A binder to this site on an SRPBCC family protein from Cytophagaceae has to hold on to a largely nonpolar surface. Leucine, isoleucine and phenylalanine side chains offer plenty of area to bury, but such groups alone do little to fix a partner's orientation.

Target sequence: MPSFRVETLINSPIDYVWALFDQDLLAKLSPPFPPISINRFDGCNKGDLVQLEIKLGFFSLYWDSEITEDFQGEDIIYFIDEGTRIPLGITNWKHHHILEKRNAQQTMVIDQISYSTSSKFLDILLYPLLWGMIIYRKPFYQSLLTLR

Starting binder, a three-helix protein of 64 residues: MTKEEKKKEFKRLGRKIIKAIEEGKLKDFYYYLKQIAELEKRPDVPDFDYKKDVPELLVEIYLN

Predicted complex (target, then binder):
């Protein structure tokens, strides 16, 4: 099962960063193309559902997930989303969203993904694409989550 | 088919799949994914040496 981890250091306290983890952030992390609609966003708590529609002109792809775990501590906050309907032949998708306090003024935002597909070759083939989608978030995290 | 022929066919199918993703052609994507699955299941052909072949395969598929 392929996996990767992307870390982004943010010059903001963890509680400030956490307060911004909402539907507005999710929308702002979306690339300008392809267009993505947020069809459902309950929140980041266990049992919450997130449903995205990726629009490809004539057809749409659906990226649906459920929050399966969440935790809010003083030095670490996390939630895990797991795919319930994921496109592109992906059969398992787990996205561990982690905020780690580095000190009173700095937070590490961590995206840890593991996935599998119906095919070992497809696992390999999709890795750069999926990794790139997560790397794309880094400048937006910096822009959106840093204290003014 | 030989190991090298299987490798070439995976490269061809991989390029088709990436092109289908780039162009948003879902029908093409699933058509070629089915062919990948059939090729992987062929008992008469040995698997790739993933450590040796993966970087070259990805470069050829994504950049060519």
């Amino acid at each position: 099962m392929p996996s990767f981890r992307v870390e982004t250091l943010i010059n903001s306290p963890i509680d400030y960063v956490w307060a911004l983890f909402d539907q507005d952030l999710l929308a702002k992390l979306s690339p300008p193309f392809p267009p993505i609609s947020i069809n459902r966003f309950d929140g980041c708590n266990k049992g919450d559902l997130v449903q995205l529609e990726i629009k490809l002109g004539f057809f749409s792809l659906y990226w649906d997930s459920e929050i399966t775990e969440d935790f809010q501590g003083e030095d670490i906050i996390y939630f895990i989303d797991e795919g319930t309907r994921i496109p592109l032949g992906i059969t398992n998708w787990k996205h561990h969203h982690i905020l780690e306090k580095r000190n009173a003024q700095q937070t590490m935002v961590i995206d840890q993904i593991s996935y599998s597909t119906s095919s070992k070759f497809l696992d390999i083939l999709l890795y750069p694409l999926l990794w790139g989608m997560i790397i794309y978030r880094k400048p937006f995290y910096q822009s959106l989550l840093t204290l003014r | 088919m030989t190991k090298e022929e299987k490798k070439k066919e995976f490269k061809r199918l991989g390029r088709k799949i990436i092109k289908a993703i780039e162009e948003g052609k879902l029908k093409d994507f699933y058509y070629y994914l089915k062919q990948i699955a059939e090729l992987e299941k062929r008992p008469d052909v040995p698997d790739f040496d993933y450590k040796k072949d993966v970087p070259e395969l990805l470069v050829e598929i994504y950049l060519n």

All structures and outcomes described here are computed, and none is a laboratory measurement. Each step mutates the parent, meaning the best binder so far, and is compared with it. Residues belong to the binder unless identified as the target's.

## Step 1

Arginine is put in place of Glu40 and glutamine in place of Tyr50. Glu40, on helix 2, hydrogen-bonds to target Ser119 and the backbone of target Lys120 and Phe121; loop residue Tyr50 rests against target Lys120 and Ile124.

The pair greatly weakens predicted affinity. No reliable binding arrangement emerges, and the parent stays. Arginine probably cannot replace a carboxylate that accepts backbone hydrogen bonds, although the loop mutation may also contribute.

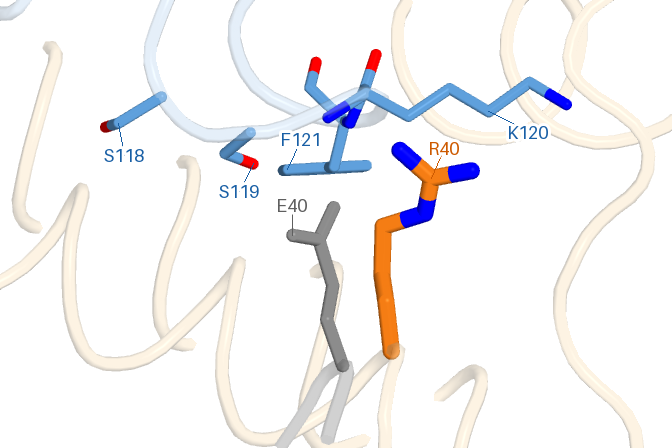
Arginine (orange) in place of Glu40 (gray), overlaid on the parent's pose, with target Ser118 to Phe121 in blue. In every panel, a dashed line is a polar contact in that particular model; the discussion ignores those that don't recur across predictions.

## Step 2

Helix 2 receives tryptophan in place of both Leu26, which touches target Phe59 and Leu61, and Ile36, which touches target Phe121.

Under these mutations, predicted affinity goes down sharply. The variant cannot be placed with confidence, perhaps because one or both indole rings are too bulky.

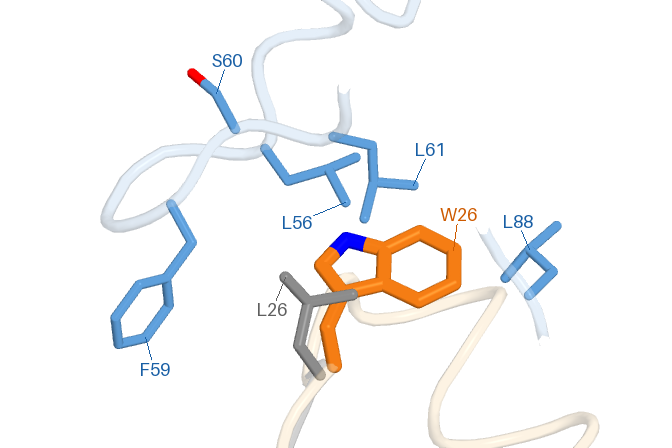
Tryptophan in place of Leu26, overlaid on the parent's pose near target Phe59, Leu61 and Leu88.

## Step 3

Valine in place of Leu26 shortens the side chain facing target Phe59 and Leu61, while aspartate in place of Glu40 shortens the one bonded to target Ser119 through Phe121.

In this mutant, modelled binding is greatly diminished, and no dependable complex forms. Both mutations conserve chemical character, which suggests that reach matters at one position or both.

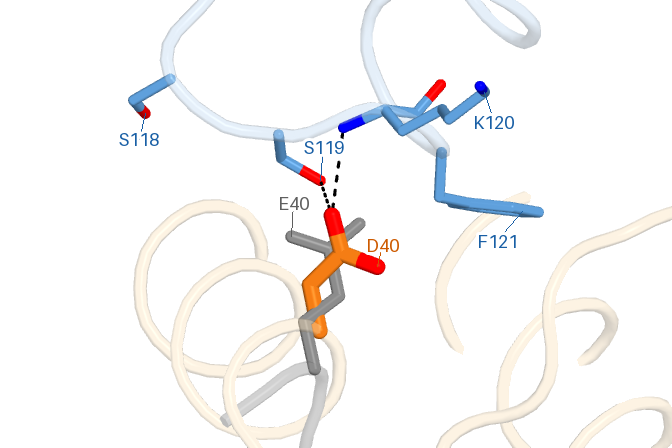
Aspartate in place of Glu40, with target Ser118 to Phe121.

## Step 4

This variant has valine in place of Leu33, lysine in place of Glu40, and isoleucine in place of both Val54 and Tyr62. Besides Glu40's hydrogen bonds, the positions involved include Leu33 against target Leu122 and, on helix 3, Val54 against target Ile124. Tyr62 lies on target Pro128 and hydrogen-bonds to the backbone of target Leu125.

The predicted interaction suffers badly, leaving no credible pose. Lost hydrogen bonds at positions 40 and 62 are a plausible cause, but the mutations cannot be separated.

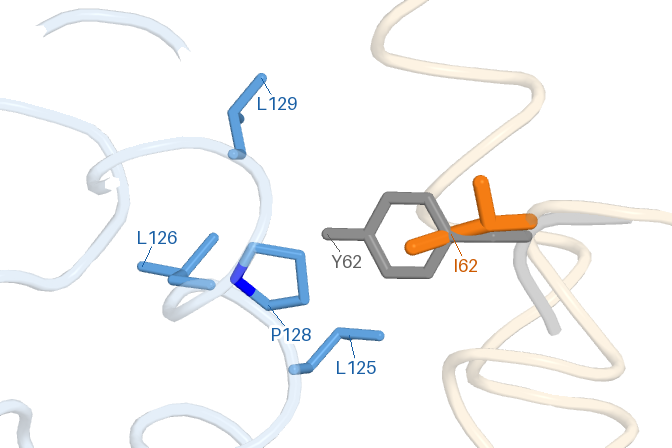
Isoleucine in place of Tyr62, overlaid on the parent's pose near target Leu125 and Pro128.

## Step 5

Valine goes in place of Ile18, a helix 1 residue touching target Leu125, and asparagine in place of Leu33, which meets target Leu122 from helix 2.

The pair leaves predicted affinity about as it is, so the parent is retained. Val18 only grazes target Leu125, and Asn33 hydrogen-bonds to target Ser118. Phe29 picks up target Leu122 and Leu58 picks up target Leu125, while Glu40 loses target Ser119. These gains and losses may roughly cancel.

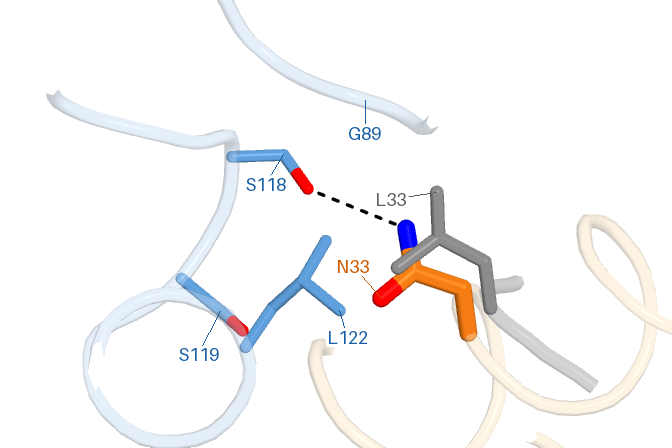
Asparagine in place of Leu33, with target Ser118, Ser119 and Leu122.

## Step 6

The mutations are tryptophan in place of Phe10, lysine in place of Tyr50, glycine in place of Leu58 and isoleucine in place of Tyr62. On the target, the old residues respectively touch Phe121; Lys120 and Ile124; Ile124 and Pro128; and Leu125 and Pro128.

Under this set, expected affinity falls steeply, and the binder's placement becomes uncertain. Glycine may loosen helix 3 and lysine may repel target Lys120, though no single cause is established.

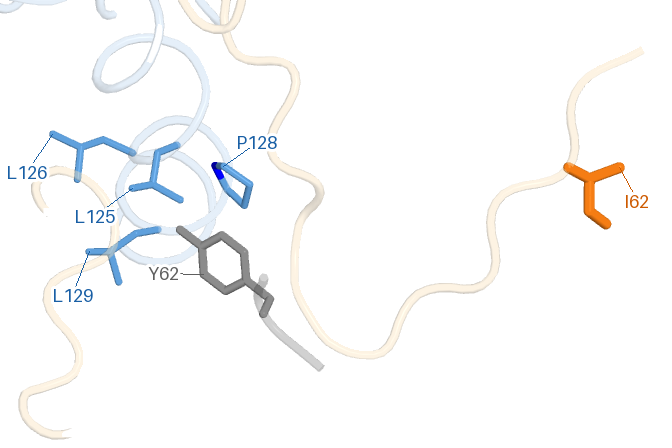
Isoleucine in place of Tyr62, superimposed on the parent's pose beside target Leu125, Pro128 and Leu129.

## Step 7

Helix 2 receives aspartate in place of Tyr30 and asparagine in place of Leu33. Tyr30 only brushes target Pro87, Leu88 and Gly89, whereas Leu33 sits against target Leu122.

In this mutant, predicted binding is enhanced, and it becomes the parent. Asp30 makes no persistent contact, Asn33 hydrogen-bonds to target Ser118, and Phe29 and Leu58 gain the same contacts as in step 5. Glu40 loses its hydrogen bond to target Ser119 but stays against it. Comparison with step 5 suggests that Asp30 helps or that Val18 masks a benefit of Asn33.

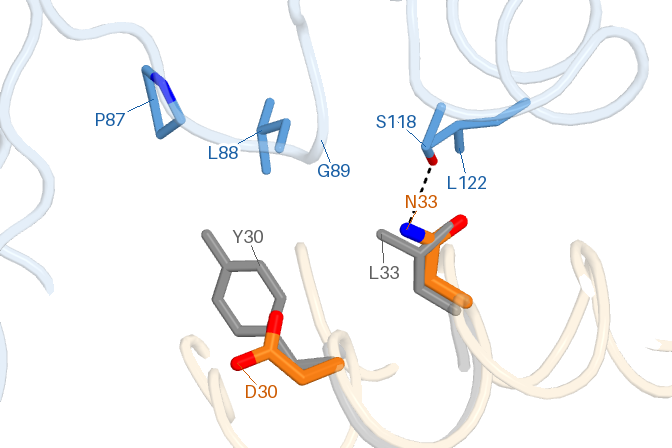
Aspartate in place of Tyr30 and asparagine in place of Leu33, with target Leu88, Ser118 and Leu122.

## Step 8

Asparagine is put in place of Leu26, which now touches target Leu61, and alanine in place of Phe29, which spans target Leu88 and Leu122.

The modelled interaction suffers severely, with no well-defined complex. Together, the mutations probably strip too much nonpolar surface from this end of helix 2.

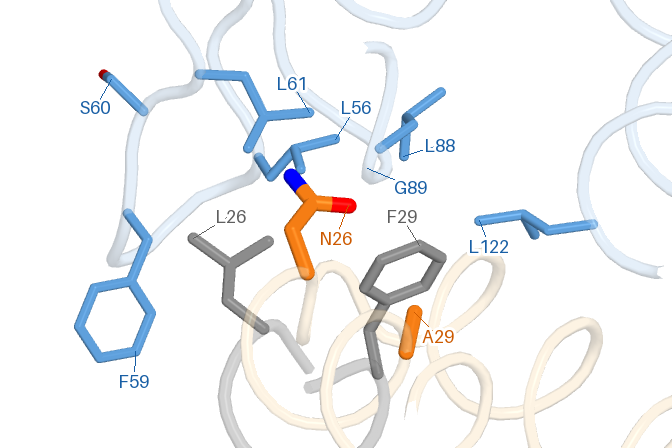
Asparagine in place of Leu26 and alanine in place of Phe29, overlaid on the parent's pose near target Leu61, Leu88 and Leu122.

## Step 9

This step combines valine in place of Ile18, tryptophan in place of Leu26, asparagine in place of Glu40 and isoleucine in place of Tyr50. The old residues' target partners are, respectively, Leu125; Leu61; Ser119 through Phe121; and Lys120 and Ile124.

The combination greatly weakens computed affinity, and no trustworthy pose results. Crowding at position 26 or loss of the carboxylate at position 40 would fit the earlier steps.

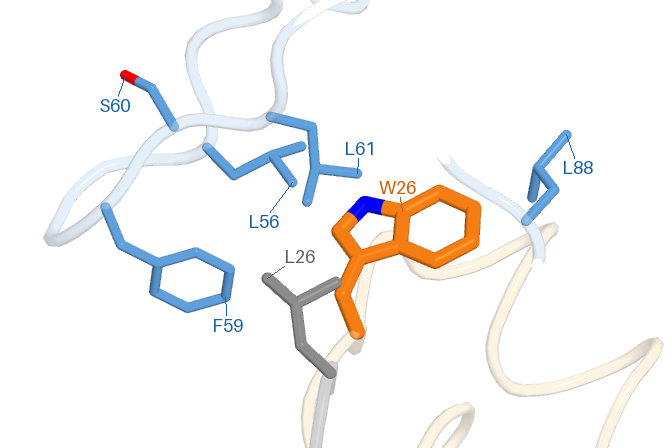
Tryptophan in place of Leu26, with target Phe59, Leu61 and Leu88.

## Step 10

The only mutation is tyrosine in place of Ile17, which lies against target Leu125 from helix 1.

Under this mutation, predicted affinity drops sharply. Yet Tyr17 touches target Leu122, Leu125 and Leu126 and hydrogen-bonds to the backbone of target Leu88. Meanwhile, Phe29 loses target Leu122 and Asn33 loses its bond to target Ser118. The large ring may win its contacts by displacing better-fitting neighbours.

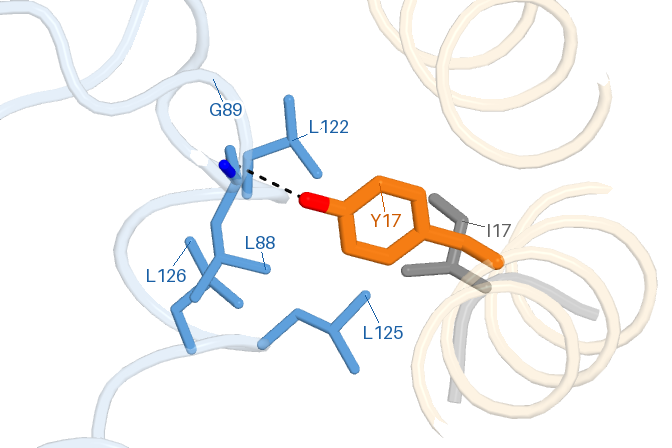
Tyrosine in place of Ile17, with target Leu88, Leu122, Leu125 and Leu126.

## Step 11

The variant carries asparagine in place of Asp30, leucine in place of Asn33, methionine in place of Ile36 and glutamate in place of Asp53. Asn33 bonds to target Ser118 and Ile36 touches target Phe121; neither aspartate has a lasting contact.

In this mutant, expected binding is much diminished. Leu33 returns to target Leu122 and Met36 keeps target Phe121, but Leu26 loses target Leu61 and Phe29 loses target Leu122. Replacing both residues introduced in step 7 may account for part of the loss.

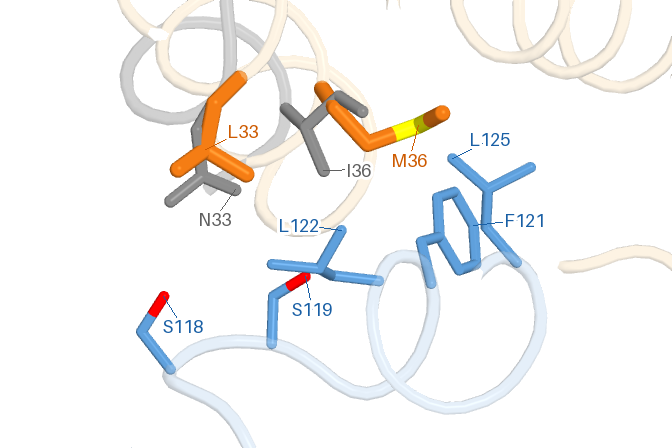
Methionine in place of Ile36 and leucine in place of Asn33, with target Ser118, Phe121 and Leu122.

## Step 12

Glutamate goes in place of Lys51, a helix 3 residue without a stable target contact.

The predicted interaction is essentially unaffected, and the parent is kept. Glu51 likewise makes no lasting contact, which probably explains why the charge reversal is tolerated, although Glu40 loses its packing against target Lys120.

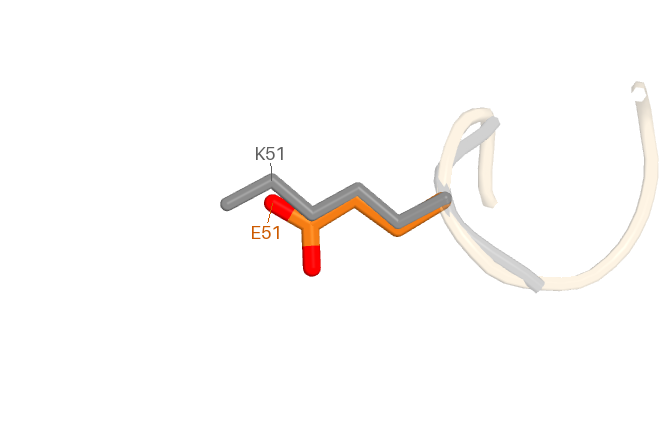
Glutamate in place of Lys51, with no target residue near enough to show.

## Step 13

Leucine is put in place of Tyr62, which covers target Pro128 and hydrogen-bonds to the backbone of target Leu125.

This mutation alone greatly weakens predicted affinity. Leu62 fails to engage the target consistently, Ile61 loses target Leu125, and Tyr50 loses target Ile124. Hydrophobicity appears insufficient here without the reach of tyrosine's ring or its hydroxyl.

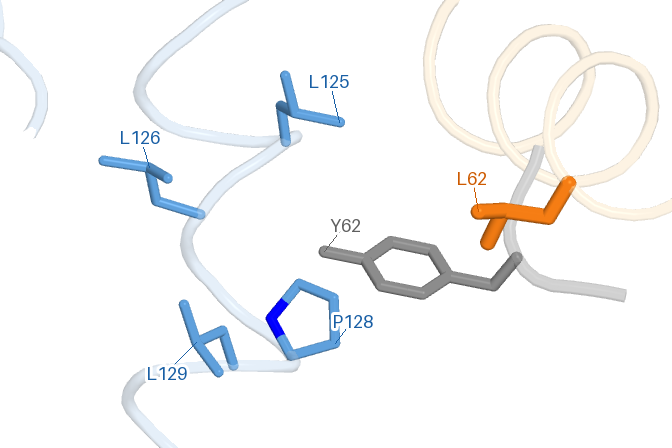
Leucine in place of Tyr62, with target Leu125 and Pro128.

## Step 14

Tryptophan in place of Glu40 is paired with tyrosine in place of Val54. Glu40 bonds to the backbone of target Lys120 and Phe121, and Val54 touches target Ile124.

Under these mutations, modelled affinity goes down steeply, and no convincing complex remains. Tryptophan cannot accept the glutamate's hydrogen bonds, and either ring could crowd the interface.

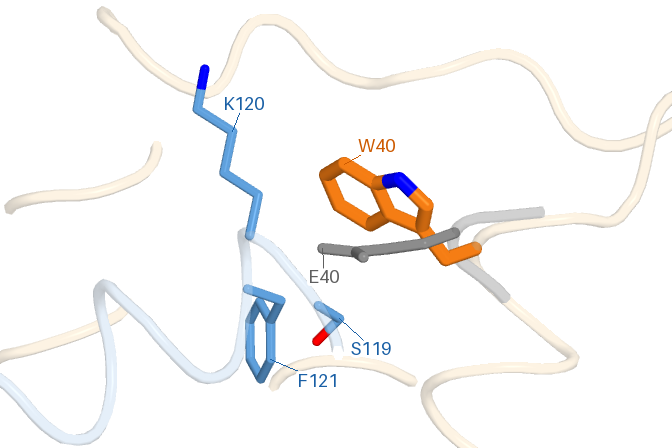
Tryptophan in place of Glu40, with target Ser119, Lys120 and Phe121.

## Step 15

Valine in place of Ile17 accompanies three helix 3 mutations: glutamine in place of Asp53, methionine in place of Pro55 and glycine in place of Leu63. Of the old residues, only Ile17 has a steady target partner, Leu125.

The mutant's predicted binding is enhanced, and all four mutations carry forward. The binder shifts, bringing Val17 and Ile18 onto target Phe121 and letting Asn33 bond to target Ser119. Met55 skims target Ile124, which Tyr50 and Leu58 release, while Gln53 and Gly63 make no lasting contact. A smaller residue 17 or removal of a helical proline could ease the fit, but neither is tested alone.

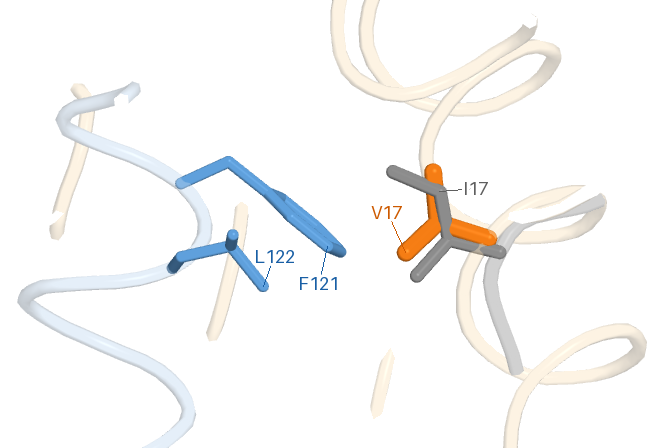
Valine in place of Ile17 near target Phe121 and Leu122, with the earlier binder overlaid on the variant's pose.

## Step 16

The mutations are leucine in place of Glu40, methionine in place of Tyr50, phenylalanine in place of Lys51 and arginine in place of Val54. In this parent, the respective target partners are Ser119 through Phe121; Lys120; Ile124; and Phe121 and Ile124.

The computed interaction suffers heavily, and the binder has no clear placement. Leucine cannot supply the side-chain hydrogen bonds, and arginine brings charge to a nonpolar patch; either could be responsible.

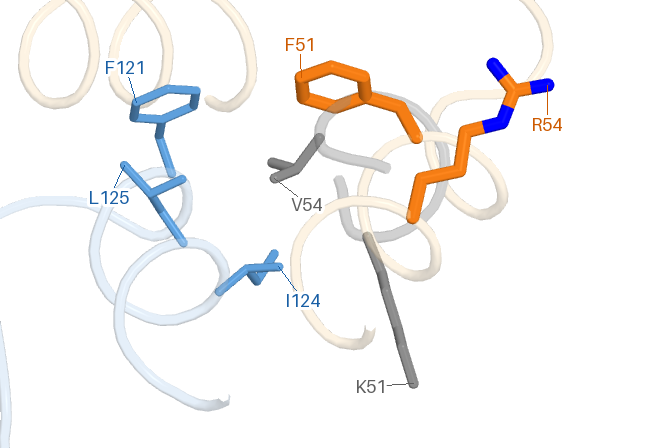
Arginine in place of Val54 and phenylalanine in place of Lys51, overlaid on the parent's pose near target Phe121, Ile124 and Leu125.

## Step 17

Helix 3 receives phenylalanine in place of Val54 and methionine in place of Leu57. Both old residues touch target Phe121, and Val54 also meets target Ile124.

The pair greatly weakens expected affinity. Both positions keep their partners, and Phe54 adds target Leu125. However, Ile18 loses target Phe121 and Leu125, and Phe29 loses target Leu88, suggesting that added bulk pries the other helices away.

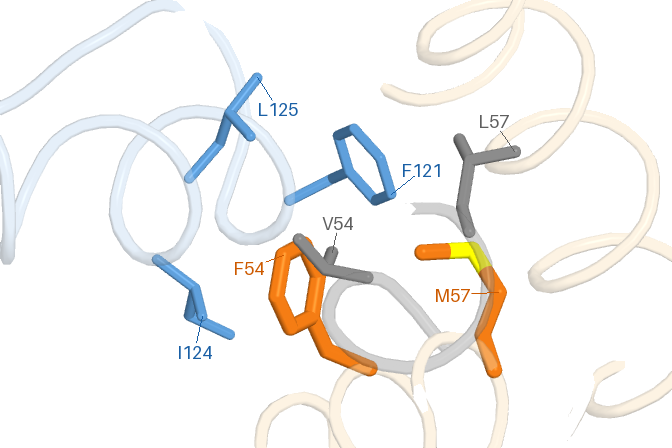
Phenylalanine in place of Val54 and methionine in place of Leu57, with target Phe121, Ile124 and Leu125.

## Step 18

Aspartate goes in place of Tyr50, the loop residue resting on target Lys120.

Under this mutation, predicted affinity goes up, and the variant becomes the parent. Asp50 itself has no persistent contact, but the pose shifts. Val17 moves from target Phe121 to target Leu125, Ile21 meets target Leu129, and Glu40 takes over from Asn33 in hydrogen-bonding to target Ser119. The effect appears indirect, perhaps through loop rearrangement or added negative charge in the region of target Lys120.

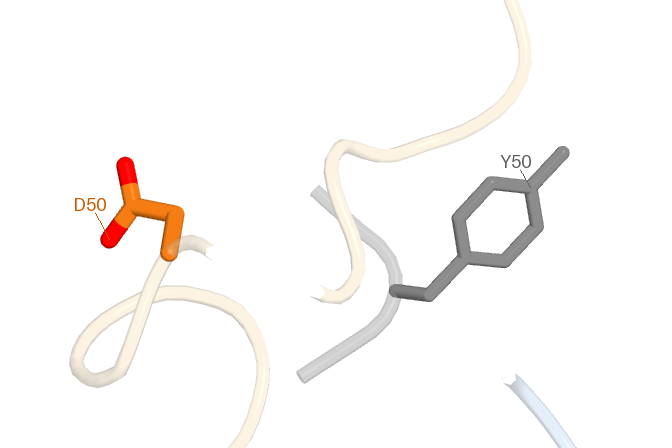
Aspartate in place of Tyr50, with the earlier binder overlaid on the variant's pose and no target residue near enough to show.

## What the target favors

The best design is the step 18 variant, with a confidently modelled interface and far better predicted binding than the start. It carries Asp30 and Asn33 from step 7; Val17, Gln53, Met55 and Gly63 from step 15; and Asp50.

Final sequence: MTKEEKKKEFKRLGRKVIKAIEEGKLKDFDYYNKQIAELEKRPDVPDFDDKKQVMELLVEIYGN

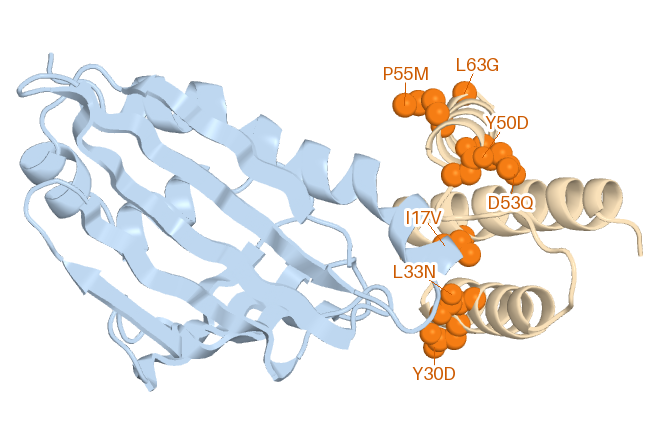
The final complex, with the target pale blue, the binder pale orange and side chains that differ from the start as orange spheres.

The predictions favor a closely fitted nonpolar face. Phe10, Ile36, Phe48 and Ile61 surround target Phe121, while Val17, Ile18 and Ile61 meet target Leu125. Ile21 and Phe29 cover target Leu88, Leu26 reaches target Phe59 and Leu61, Val54 touches target Ile124, and Leu58 touches target Pro128.

They also favor polar anchors to the target's backbone. Tyrosine at position 62, bonded to target Leu125, is supported by a single mutation. Glutamate at position 40 binds target Ser119 through Phe121 at the start of a helix; every variant lacking it fares far worse, although each carries other mutations. An acidic loop appears to suit the site as well, with Asp49 forming a salt bridge to target Lys120 and Asp50 next to it. The polar pair Asp30 and Asn33 is favored together.

The predictions argue against removing either anchor and against tyrosine at position 17. Less certainly, because the evidence comes from combined mutations, they disfavor large rings at positions 26, 36 and 54 and smaller or polar side chains at positions 26 and 29. Extra contacts at one position do not appear to pay when neighbouring residues lose theirs.